# An antibody Fv against a stress-response A/B barrel protein

Target, a stress-response A/B barrel domain-containing protein from leotiomyceta: MGLIHILFFKFGASAPSDIVADICQRLVSLQEKCVSPNTGKPYIKSFKGGKDNSPEGKQGGFTHAFVCEFENDADRYYYLNRDPAHLAFVDSLSTAPPGLIEDLKVLDFAPGIF

Starting Fv: VH: QVQLQESGPGLVKPSETLSLTCTVSGFLVLLTGWHWVRQAPGKGLEWLGVIEVSGATVYNTPFTSRLTISVDTSKNQFSLKLSSVTAADTAVYYCARPSEEAGLHWGQGTLVTVSS VL: EIVLTQSPDFQSVTPKEKVTITCRASQSIDKDLHWYQQKPDQSPKLLIKHATESASGIPSRFSGSGSGTDFTLTINSLEAEDAATYYCQQDEEYPLTFGQGTKLEIK

In silico complex, binder last:
């Protein structure tokens, strides 16, 4: 049973668009950069994201969304806790100016489990 | 530079709740998972649990009924509550996060003594 | 749960000598084994990552070897400042677990 990992970013209103685009591009690049220590190959099944363009007005101030798919719990555990590419990306955000990232929401689910 | 500082009462009475806070500087608490580890005087290291970015918690088996880990994003802090403590819970408590290099990046530790 | 067993528990050592500490895992953890040094009243400090790789800023006298279930930390020429307790730790799966520790003292 696959796992869906969803992120919602709220970037600040004054965040420079080129910096936001760079962060977003580096984040989706993890699909290629996160590799299994056992096989040496990418293990993330899908990693897509983008700037919100919903016309419904229900974004709650969130500006960008990302959807990542894992094959199983073990791959998600590795991604979150051990993958050096993912951890390096997260640490790179420590140098972000105050107010660049105002909020982050994360939801995970297994498709079809309600 | 990322700094982690534990704080809370140094003395807790038996049967009460031990409550600690880890203040995070130089890093947004919402961006990663956060761990608690403890060390009884003269003893080894014992992992207590983690709160992941999603808010999901995983607790070490001996602590599942007594441990609560939570995050306060407005104060850039995360916390530990351990209920029904005994003298066996006397320890130095460390907060920690996954290190980009490997393993854990540790706070300074704070001693909590459980005594009448 | 993965149990890590260190050996020896304690060793009294003369400066300049070679020290070997072992860590055995109850099941294969590949190279998901890290070594820490802890001095009195300090938090643990990472020495060796992924069983064999030195952490940033660690003196070259420290090295690690092994994979699977059997791991070794080696100090090739012990210095007085190396008196500390050494722990192995695995992060292959939750719960994270540590070896019981090896205390080194200087004669």
């Amino acid at each position: 049973m696959g796992l869906i990992h969803i992120l919602f970013f709220k970037f600040g209103a004054s965040a420079p668009s080129d910096i936001v685009a760079d962060i977003c591009q580096r984040l989706v690049s993890l699909q290629e950069k996160c590799v299994s220590p056992n096989t040496g190959k990418p293990y993330i099944k899908s990693f897509k994201g983008g700037k919100d363009n919903s016309p419904e007005g229900k974004q709650g101030g969130f500006t960008h969304a990302f959807v990542c798919e894992f094959e199983n719990d073990a791959d998600r555990y590795y991604y979150l806790n051990r993958d050096p590419a993912h951890l390096a990306f997260v640490d790179s955000l420590s140098t972000a100016p105050p107010g660049l990232i105002e909020d982050l929401k994360v939801l995970d689910f297994a498709p079809g489990i309600f | 530079q990322v700094q982690l500082q534990e704080s809370g009462p140094g003395l807790v009475k038996p049967s009460e709740t031990l409550s600690l806070t880890c203040t995070v500087s130089g890093f947004l608490v919402l961006l990663t998972g956060w761990h608690w580890v403890r060390q009884a005087p003269g003893k080894g290291l014992e992992w207590l649990g983690v709160i992941e970015v999603s808010g999901a918690t995983v607790y070490n088996t001996p602590f599942t009924s007594r441990l609560t880990i939570s995050v306060d994003t407005s104060k850039n802090q995360f916390s530990l509550k351990l209920s029904s403590v005994t003298a066996a819970d006397t320890a130095v408590y460390y907060c920690a996060r996954p290190s980009e290099e490997a393993g854990l990046h540790w706070g300074q530790g704070t001693l909590v003594t459980v005594s009448s | 749960e993965i149990v890590l067993t260190q050996s020896p528990d304690f060793q009294s050592v003369t400066p300049k000598e070679k020290v070997t500490i072992t860590c055995r895992a109850s099941q294969s953890i590949d190279k998901d084994l890290h070594w820490y040094q802890q001095k009195p009243d300090q938090s643990p400090k990472l020495l060796i990552k992924h069983a064999t790789e030195s952490a940033s800023g660690i003196p070259s006298r420290f090295s690690g070897s092994g994979s699977g279930t059997d791991f070794t930390l080696t100090i090739n020429s012990l210095e007085a400042e190396d008196a500390a307790t050494y722990y192995c730790q695995q992060d292959e799966e939750y719960p994270l677990t540590f070896g019981q520790g090896t205390k080194l003292e200087i004669k």

The site spans a helical stretch of the target, from Y77 to S94, and a loop and strand from I101 to V106. In the starting design, VL meets target Y77, N81 and R82, while VH covers the helix from L87 to S94 along with the loop and strand.

Binder residues are labelled VH or VL, and numbering is sequential along each chain. All structures and binding outcomes here are computed predictions, not assay results.

## VL at target Y77 and R82

VL L96W, in CDR-L3, far outperforms the starting design in silico. The leucine only grazes target Y77, whereas the tryptophan hydrogen-bonds to it and rests against target N81. The indole probably helps by combining longer reach with a hydrogen-bond donor, which suits these polar neighbours. This mutant becomes the running best.

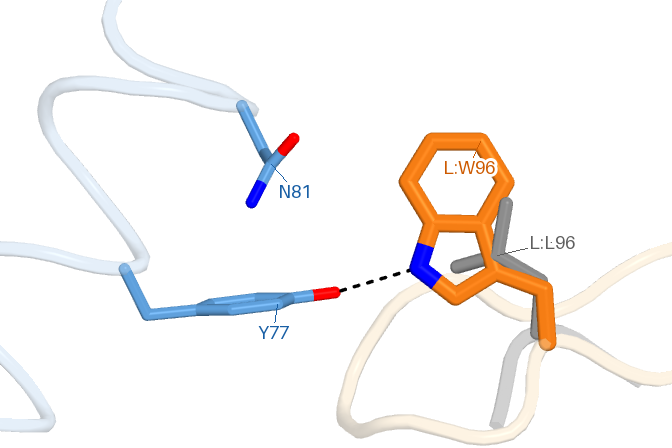
VL L96W beside target Y77 and N81, with the old side chain in gray, the new one in orange and target residues in blue. Here and below, any dashes link polar atoms that lie close in one sampled model; a bond that most other predictions lack is treated as absent in the text.

VL D32F, in CDR-L1, has a negative predicted effect. The aspartate lies against target R82 and forms a salt bridge with it. Phenylalanine keeps the packing and extends it to target Y78, but that apparently does not make up for leaving the arginine without this polar partner. The running best keeps VL D32.

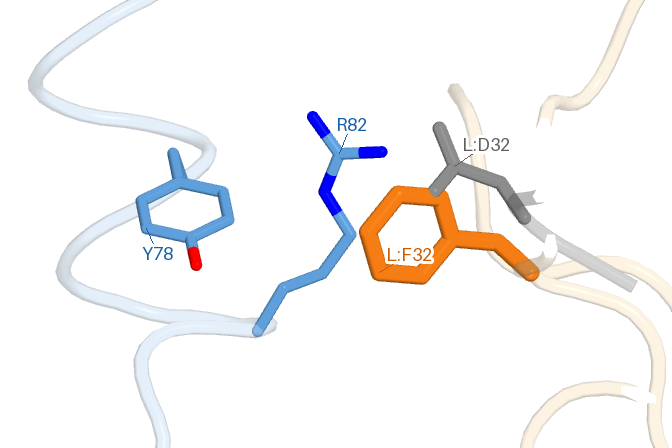
VL D32F with target Y78 and R82.

## VH along the strand and helix

VH L30F, in CDR-H1, outperforms the running best in silico. Leucine contacts target D103 and L104, and the larger ring covers I101 and E102 as well. Next door, VH L31 picks up target L104. Broader coverage of the strand is a tempting explanation, though contacts alone do not establish it. The mutation is carried forward.

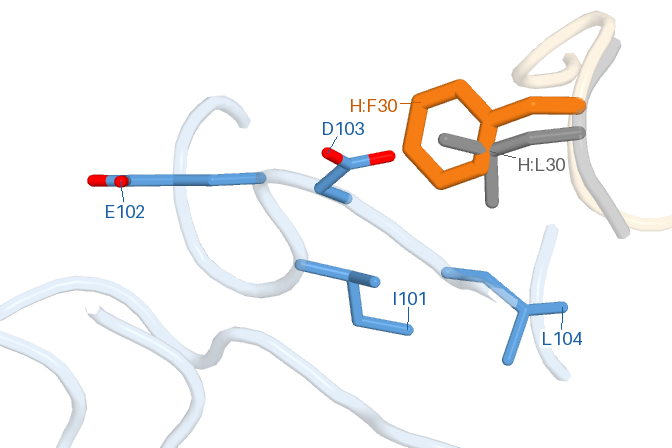
VH L30F with target I101, E102, D103 and L104.

The next mutant pairs VH E100A in CDR-H3 with VL D91N in CDR-L3, and the predicted effect is positive. VH E100 holds its negative charge close to that of target D91. Alanine removes that charge, sits against target L87 and A88, and makes a backbone hydrogen bond with target D91. VL N91 behaves like the aspartate it replaces, with a backbone hydrogen bond to target Y77 and contact with R82. Relief of repulsion is a plausible cause, but neither mutation is tested alone. Both join the running best.

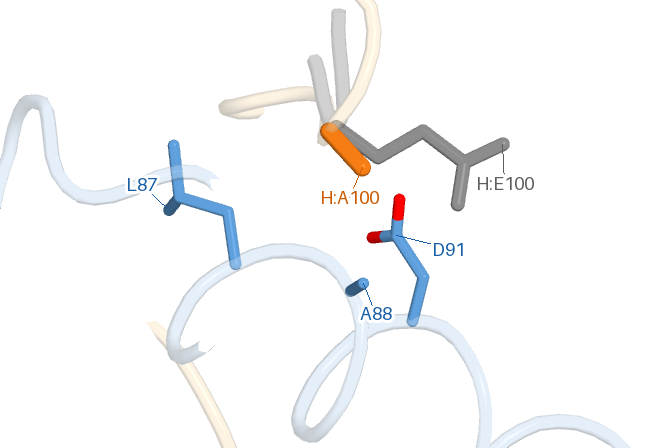
VH E100A with target L87, A88 and D91.

VH F30A performs about level with the running best in silico. The ring's contacts from target I101 to L104 shrink to a light touch on D103 and L104. The contacts do not explain why this costs so little, and the result cautions against crediting the earlier gain simply to a larger side chain. VH F30 stays.

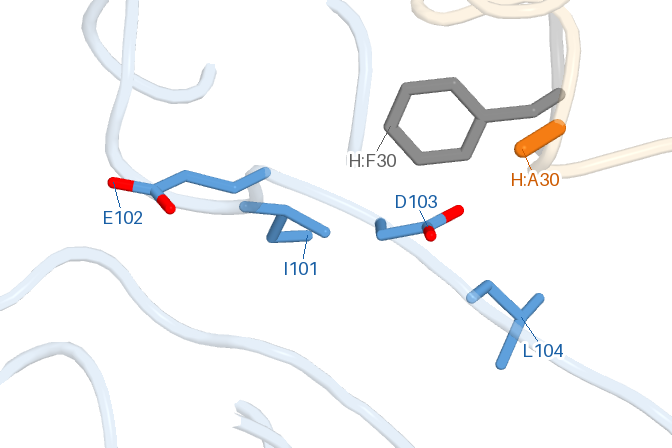
VH F30A with target I101 through L104.

## CDR-L3 beside target N81

VL W96L, which restores the starting residue, underperforms in silico. The hydrogen bond from this position to target Y77 and the contact with N81 disappear, leaving leucine just brushing the tyrosine. VL N91 gains a hydrogen bond to target Y77, apparently without compensating. Tryptophan is thus preferred in two different backgrounds, and it is retained.

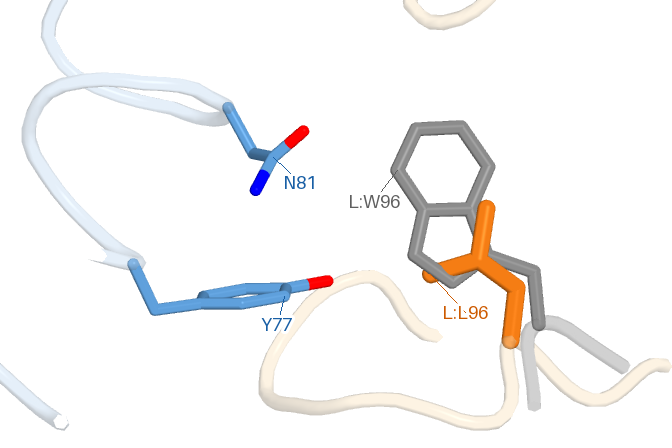
VL W96L with target Y77 and N81.

## CDR-H1 and CDR-H2 at the hydrophobic surface

For VH F27N, in CDR-H1, the predicted effect is strongly negative. Phenylalanine lies on target V90, L93 and S94. Asparagine instead meets target A96 and hydrogen-bonds to the backbone of P97, and the Fv shifts position. VH L28 and F30 lose target I101, and VH F30 also loses E102, while VH V2 reaches target S94 and VH L31 and T32 reach V90. The ring seems to anchor the loop in a way that a small polar side chain cannot. The mutant is set aside.

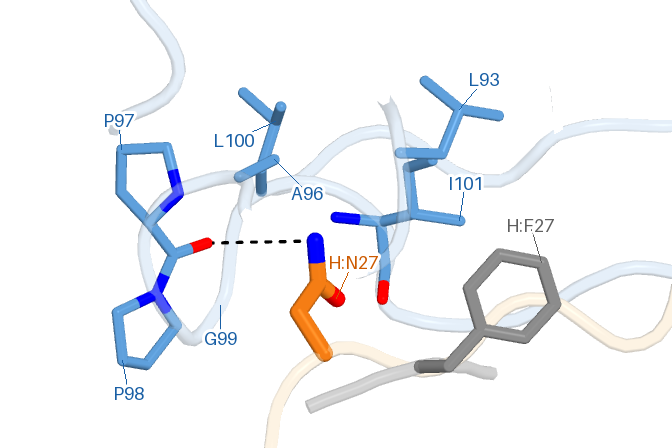
VH F27N, with the old binder laid onto the new pose, beside target L93 and A96 through I101.

VH F27Y together with VH S54V, in CDR-H2, underperforms by a wide margin in silico. Tyrosine keeps target V90 and S94 and hydrogen-bonds to the V90 backbone, but it loses L93, and VH L31 loses target I101. VH V54 contacts target V106, just as the serine does. The added hydroxyl may unsettle the ring in its largely nonpolar seat, although the valine could share the blame. Neither mutation is kept.

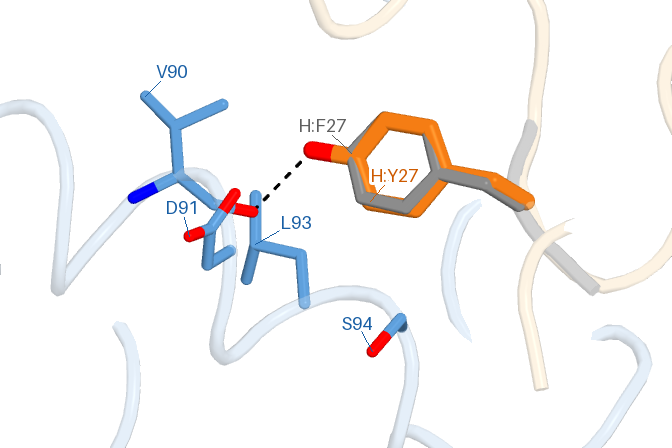
VH F27Y with target V90, D91, L93 and S94.

## Around target R82 and L87

VL H50Y, in CDR-L2, has an essentially neutral predicted effect. Histidine has no consistent contact with the target. Tyrosine leans on target R82 and hydrogen-bonds to its backbone, and VL N91 adds a backbone hydrogen bond with the same residue. These additions bring no evident benefit, so VL H50 remains.

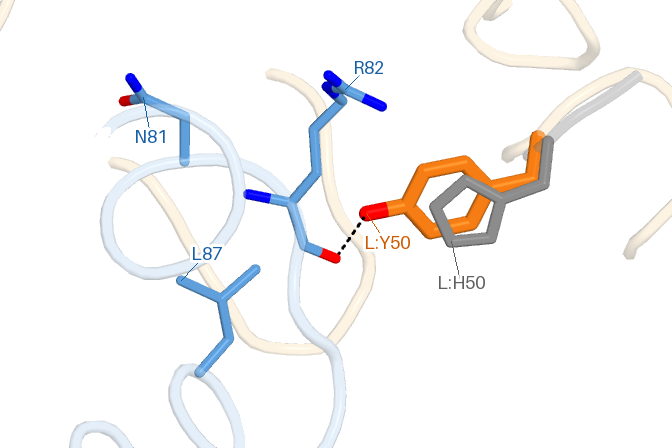
VL H50Y with target N81, R82 and L87.

A mutant combining VH P98V and VH S99D in CDR-H3 with VL D32N in CDR-L1 outperforms the running best in silico. Valine settles on target L87, which proline only skims. VH D99, like the serine, stays at the fringe of target L87 and D91. VL N32 still lies against target R82, with a hydrogen bond replacing the salt bridge.

The neighbours adjust too. VL N91 and E92 gain backbone hydrogen bonds with target R82, while VL E92 loses its salt bridge to it. VH A100 gives up target L87 and its backbone hydrogen bond with target D91. Set beside VL D32F, this suggests that a polar partner for the arginine matters more than a charged one, though no single mutation can take the credit. All three are carried forward.

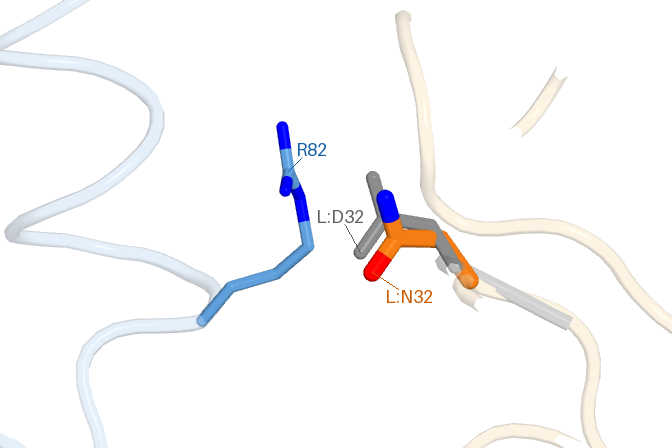
VL D32N with target R82.

## Loop positions near target V90 and Y77

VH T32S, in CDR-H1, roughly matches the running best in silico. Threonine's faint contact with target V90 fades with the loss of its methyl group, and VH A100 regains the backbone hydrogen bond with target D91. The methyl appears to contribute little. The running best is unchanged.

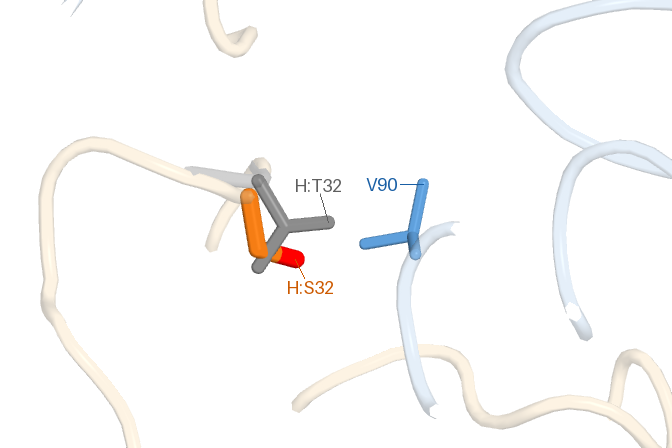
VH T32S with target V90.

With VL E93D, in CDR-L3, the prediction hardly moves. Both acids only graze target Y77, so shortening the side chain while keeping its charge probably alters little at the interface. VL E93 stays.

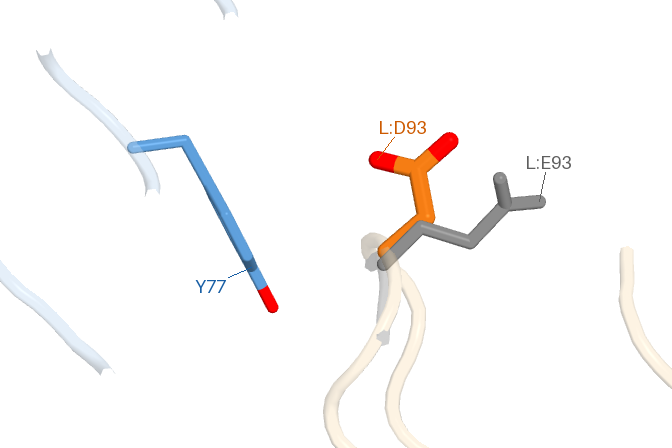
VL E93D with target Y77.

## VH near target S94, D91 and V106

VH G26I, in CDR-H1, has a large negative predicted effect. Neither residue makes more than glancing contact with target S94, but the rest of the loop rearranges. VH F27 leaves target V90 and S94, and VH F30 leaves I101. In exchange, VH L28 reaches target S94, VH A100 recovers its backbone hydrogen bond and VL E92 its salt bridge. Glycine may permit a backbone shape that seats the neighbouring ring, and it is retained.

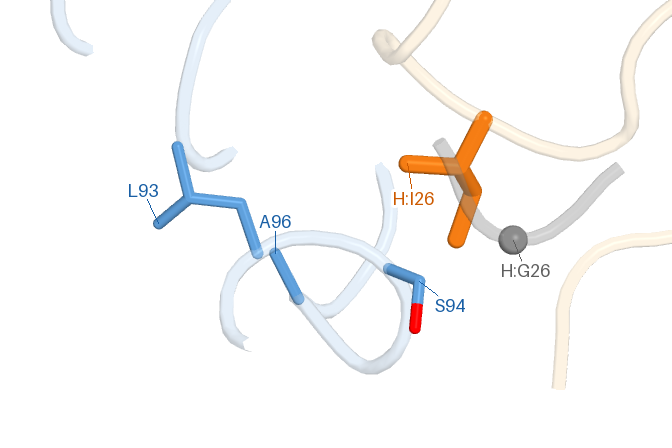
VH G26I, with the old binder laid onto the new pose, beside target L93, S94 and A96.

VH S54W in CDR-H2, combined with VH A100K in CDR-H3, underperforms in silico. Serine contacts only target V106, while tryptophan also spreads over R76, L80 and D108. Lysine rests against target D91 as alanine does, forming no salt bridge despite the opposite charge. The contacts do not account for the decline, and either larger side chain could be responsible. Both are dropped.

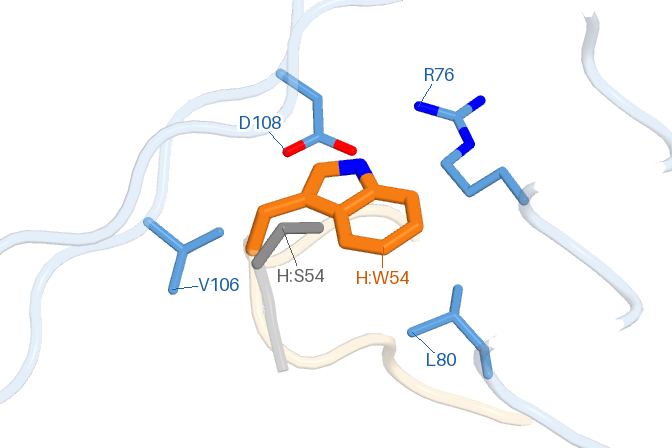
VH S54W with target R76, L80, V106 and D108.

VH G26T, back in CDR-H1, heavily underperforms the running best in silico. Threonine makes firmer contact with target S94 than glycine does, but VH F27 moves from target V90 and S94 to E102, D103 and L104, and VH F30 loses target I101. Polar and nonpolar branched residues both displace the ring, which points to size or backbone geometry as the cause. VH G26 stays.

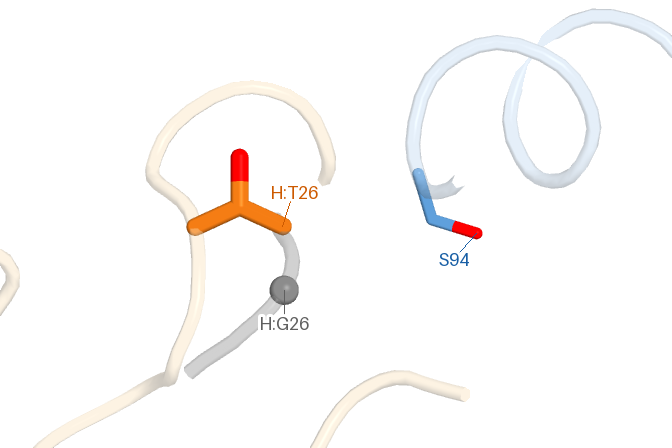
VH G26T, with the old binder laid onto the new pose, beside target S94.

## CDR-L3 beside target R82

VL E92D makes no appreciable predicted difference. Glutamate has a backbone hydrogen bond with target R82, whereas aspartate only brushes target Y77 and R82. That bond seems dispensable, perhaps because VL N32 and N91 also engage the arginine. The mutation is not adopted.

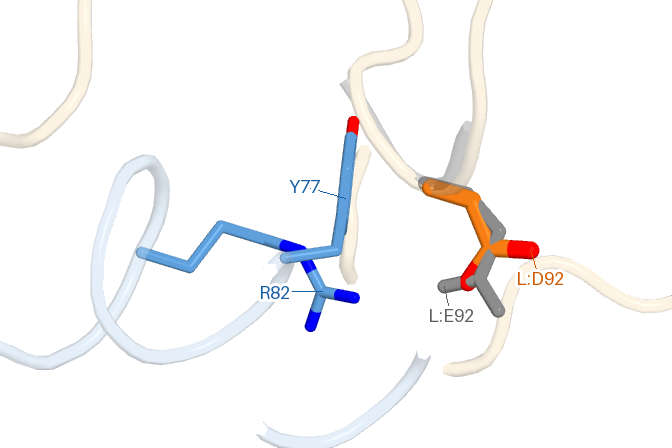
VL E92D with target Y77 and R82.

## The whole interface

The overall best carries VH L30F, P98V, S99D and E100A with VL D32N, D91N and L96W. It far outperforms the starting design in silico, and its interface is predicted with confidence.

Final Fv: VH: QVQLQESGPGLVKPSETLSLTCTVSGFLVFLTGWHWVRQAPGKGLEWLGVIEVSGATVYNTPFTSRLTISVDTSKNQFSLKLSSVTAADTAVYYCARVDAEAGLHWGQGTLVTVSS VL: EIVLTQSPDFQSVTPKEKVTITCRASQSIDKNLHWYQQKPDQSPKLLIKHATESASGIPSRFSGSGSGTDFTLTINSLEAEDAATYYCQQNEEYPWTFGQGTKLEIK

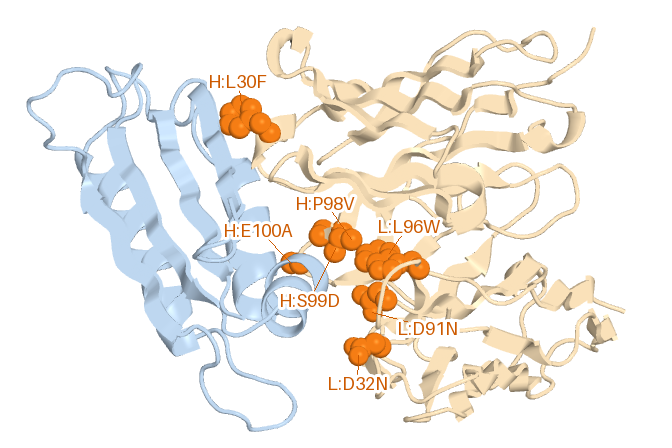
The final complex, with the target in pale blue, the binder in pale orange and side chains that differ from the start as orange spheres.

The predictions favor a binder with two main footholds. One is tryptophan at VL 96, which joins VL Y94 in offering aromatic surface and hydrogen bonds to target Y77 and N81. The other is phenylalanine at VH 27, seated on target V90 and S94 and preceded by glycine. Nearby, VH L28 and L31 supply nonpolar contact around target I101. At VH 30, phenylalanine is preferred to leucine, but alanine does about as well as the ring.

Target R82 appears to suit polar partners, and the favored design has asparagines at VL 32 and 91. Around target L87 and D91, it has a salt bridge from VH R97 and small nonpolar side chains at VH 98 and 100. Support for the asparagines and the small side chains comes only from combined mutations.

The predictions argue against branched residues at VH 26, asparagine at VH 27, phenylalanine at VL 32 and leucine at VL 96. Less certainly, they disfavor tyrosine at VH 27, larger residues at VH 54 and a long charged side chain of either sign at VH 100.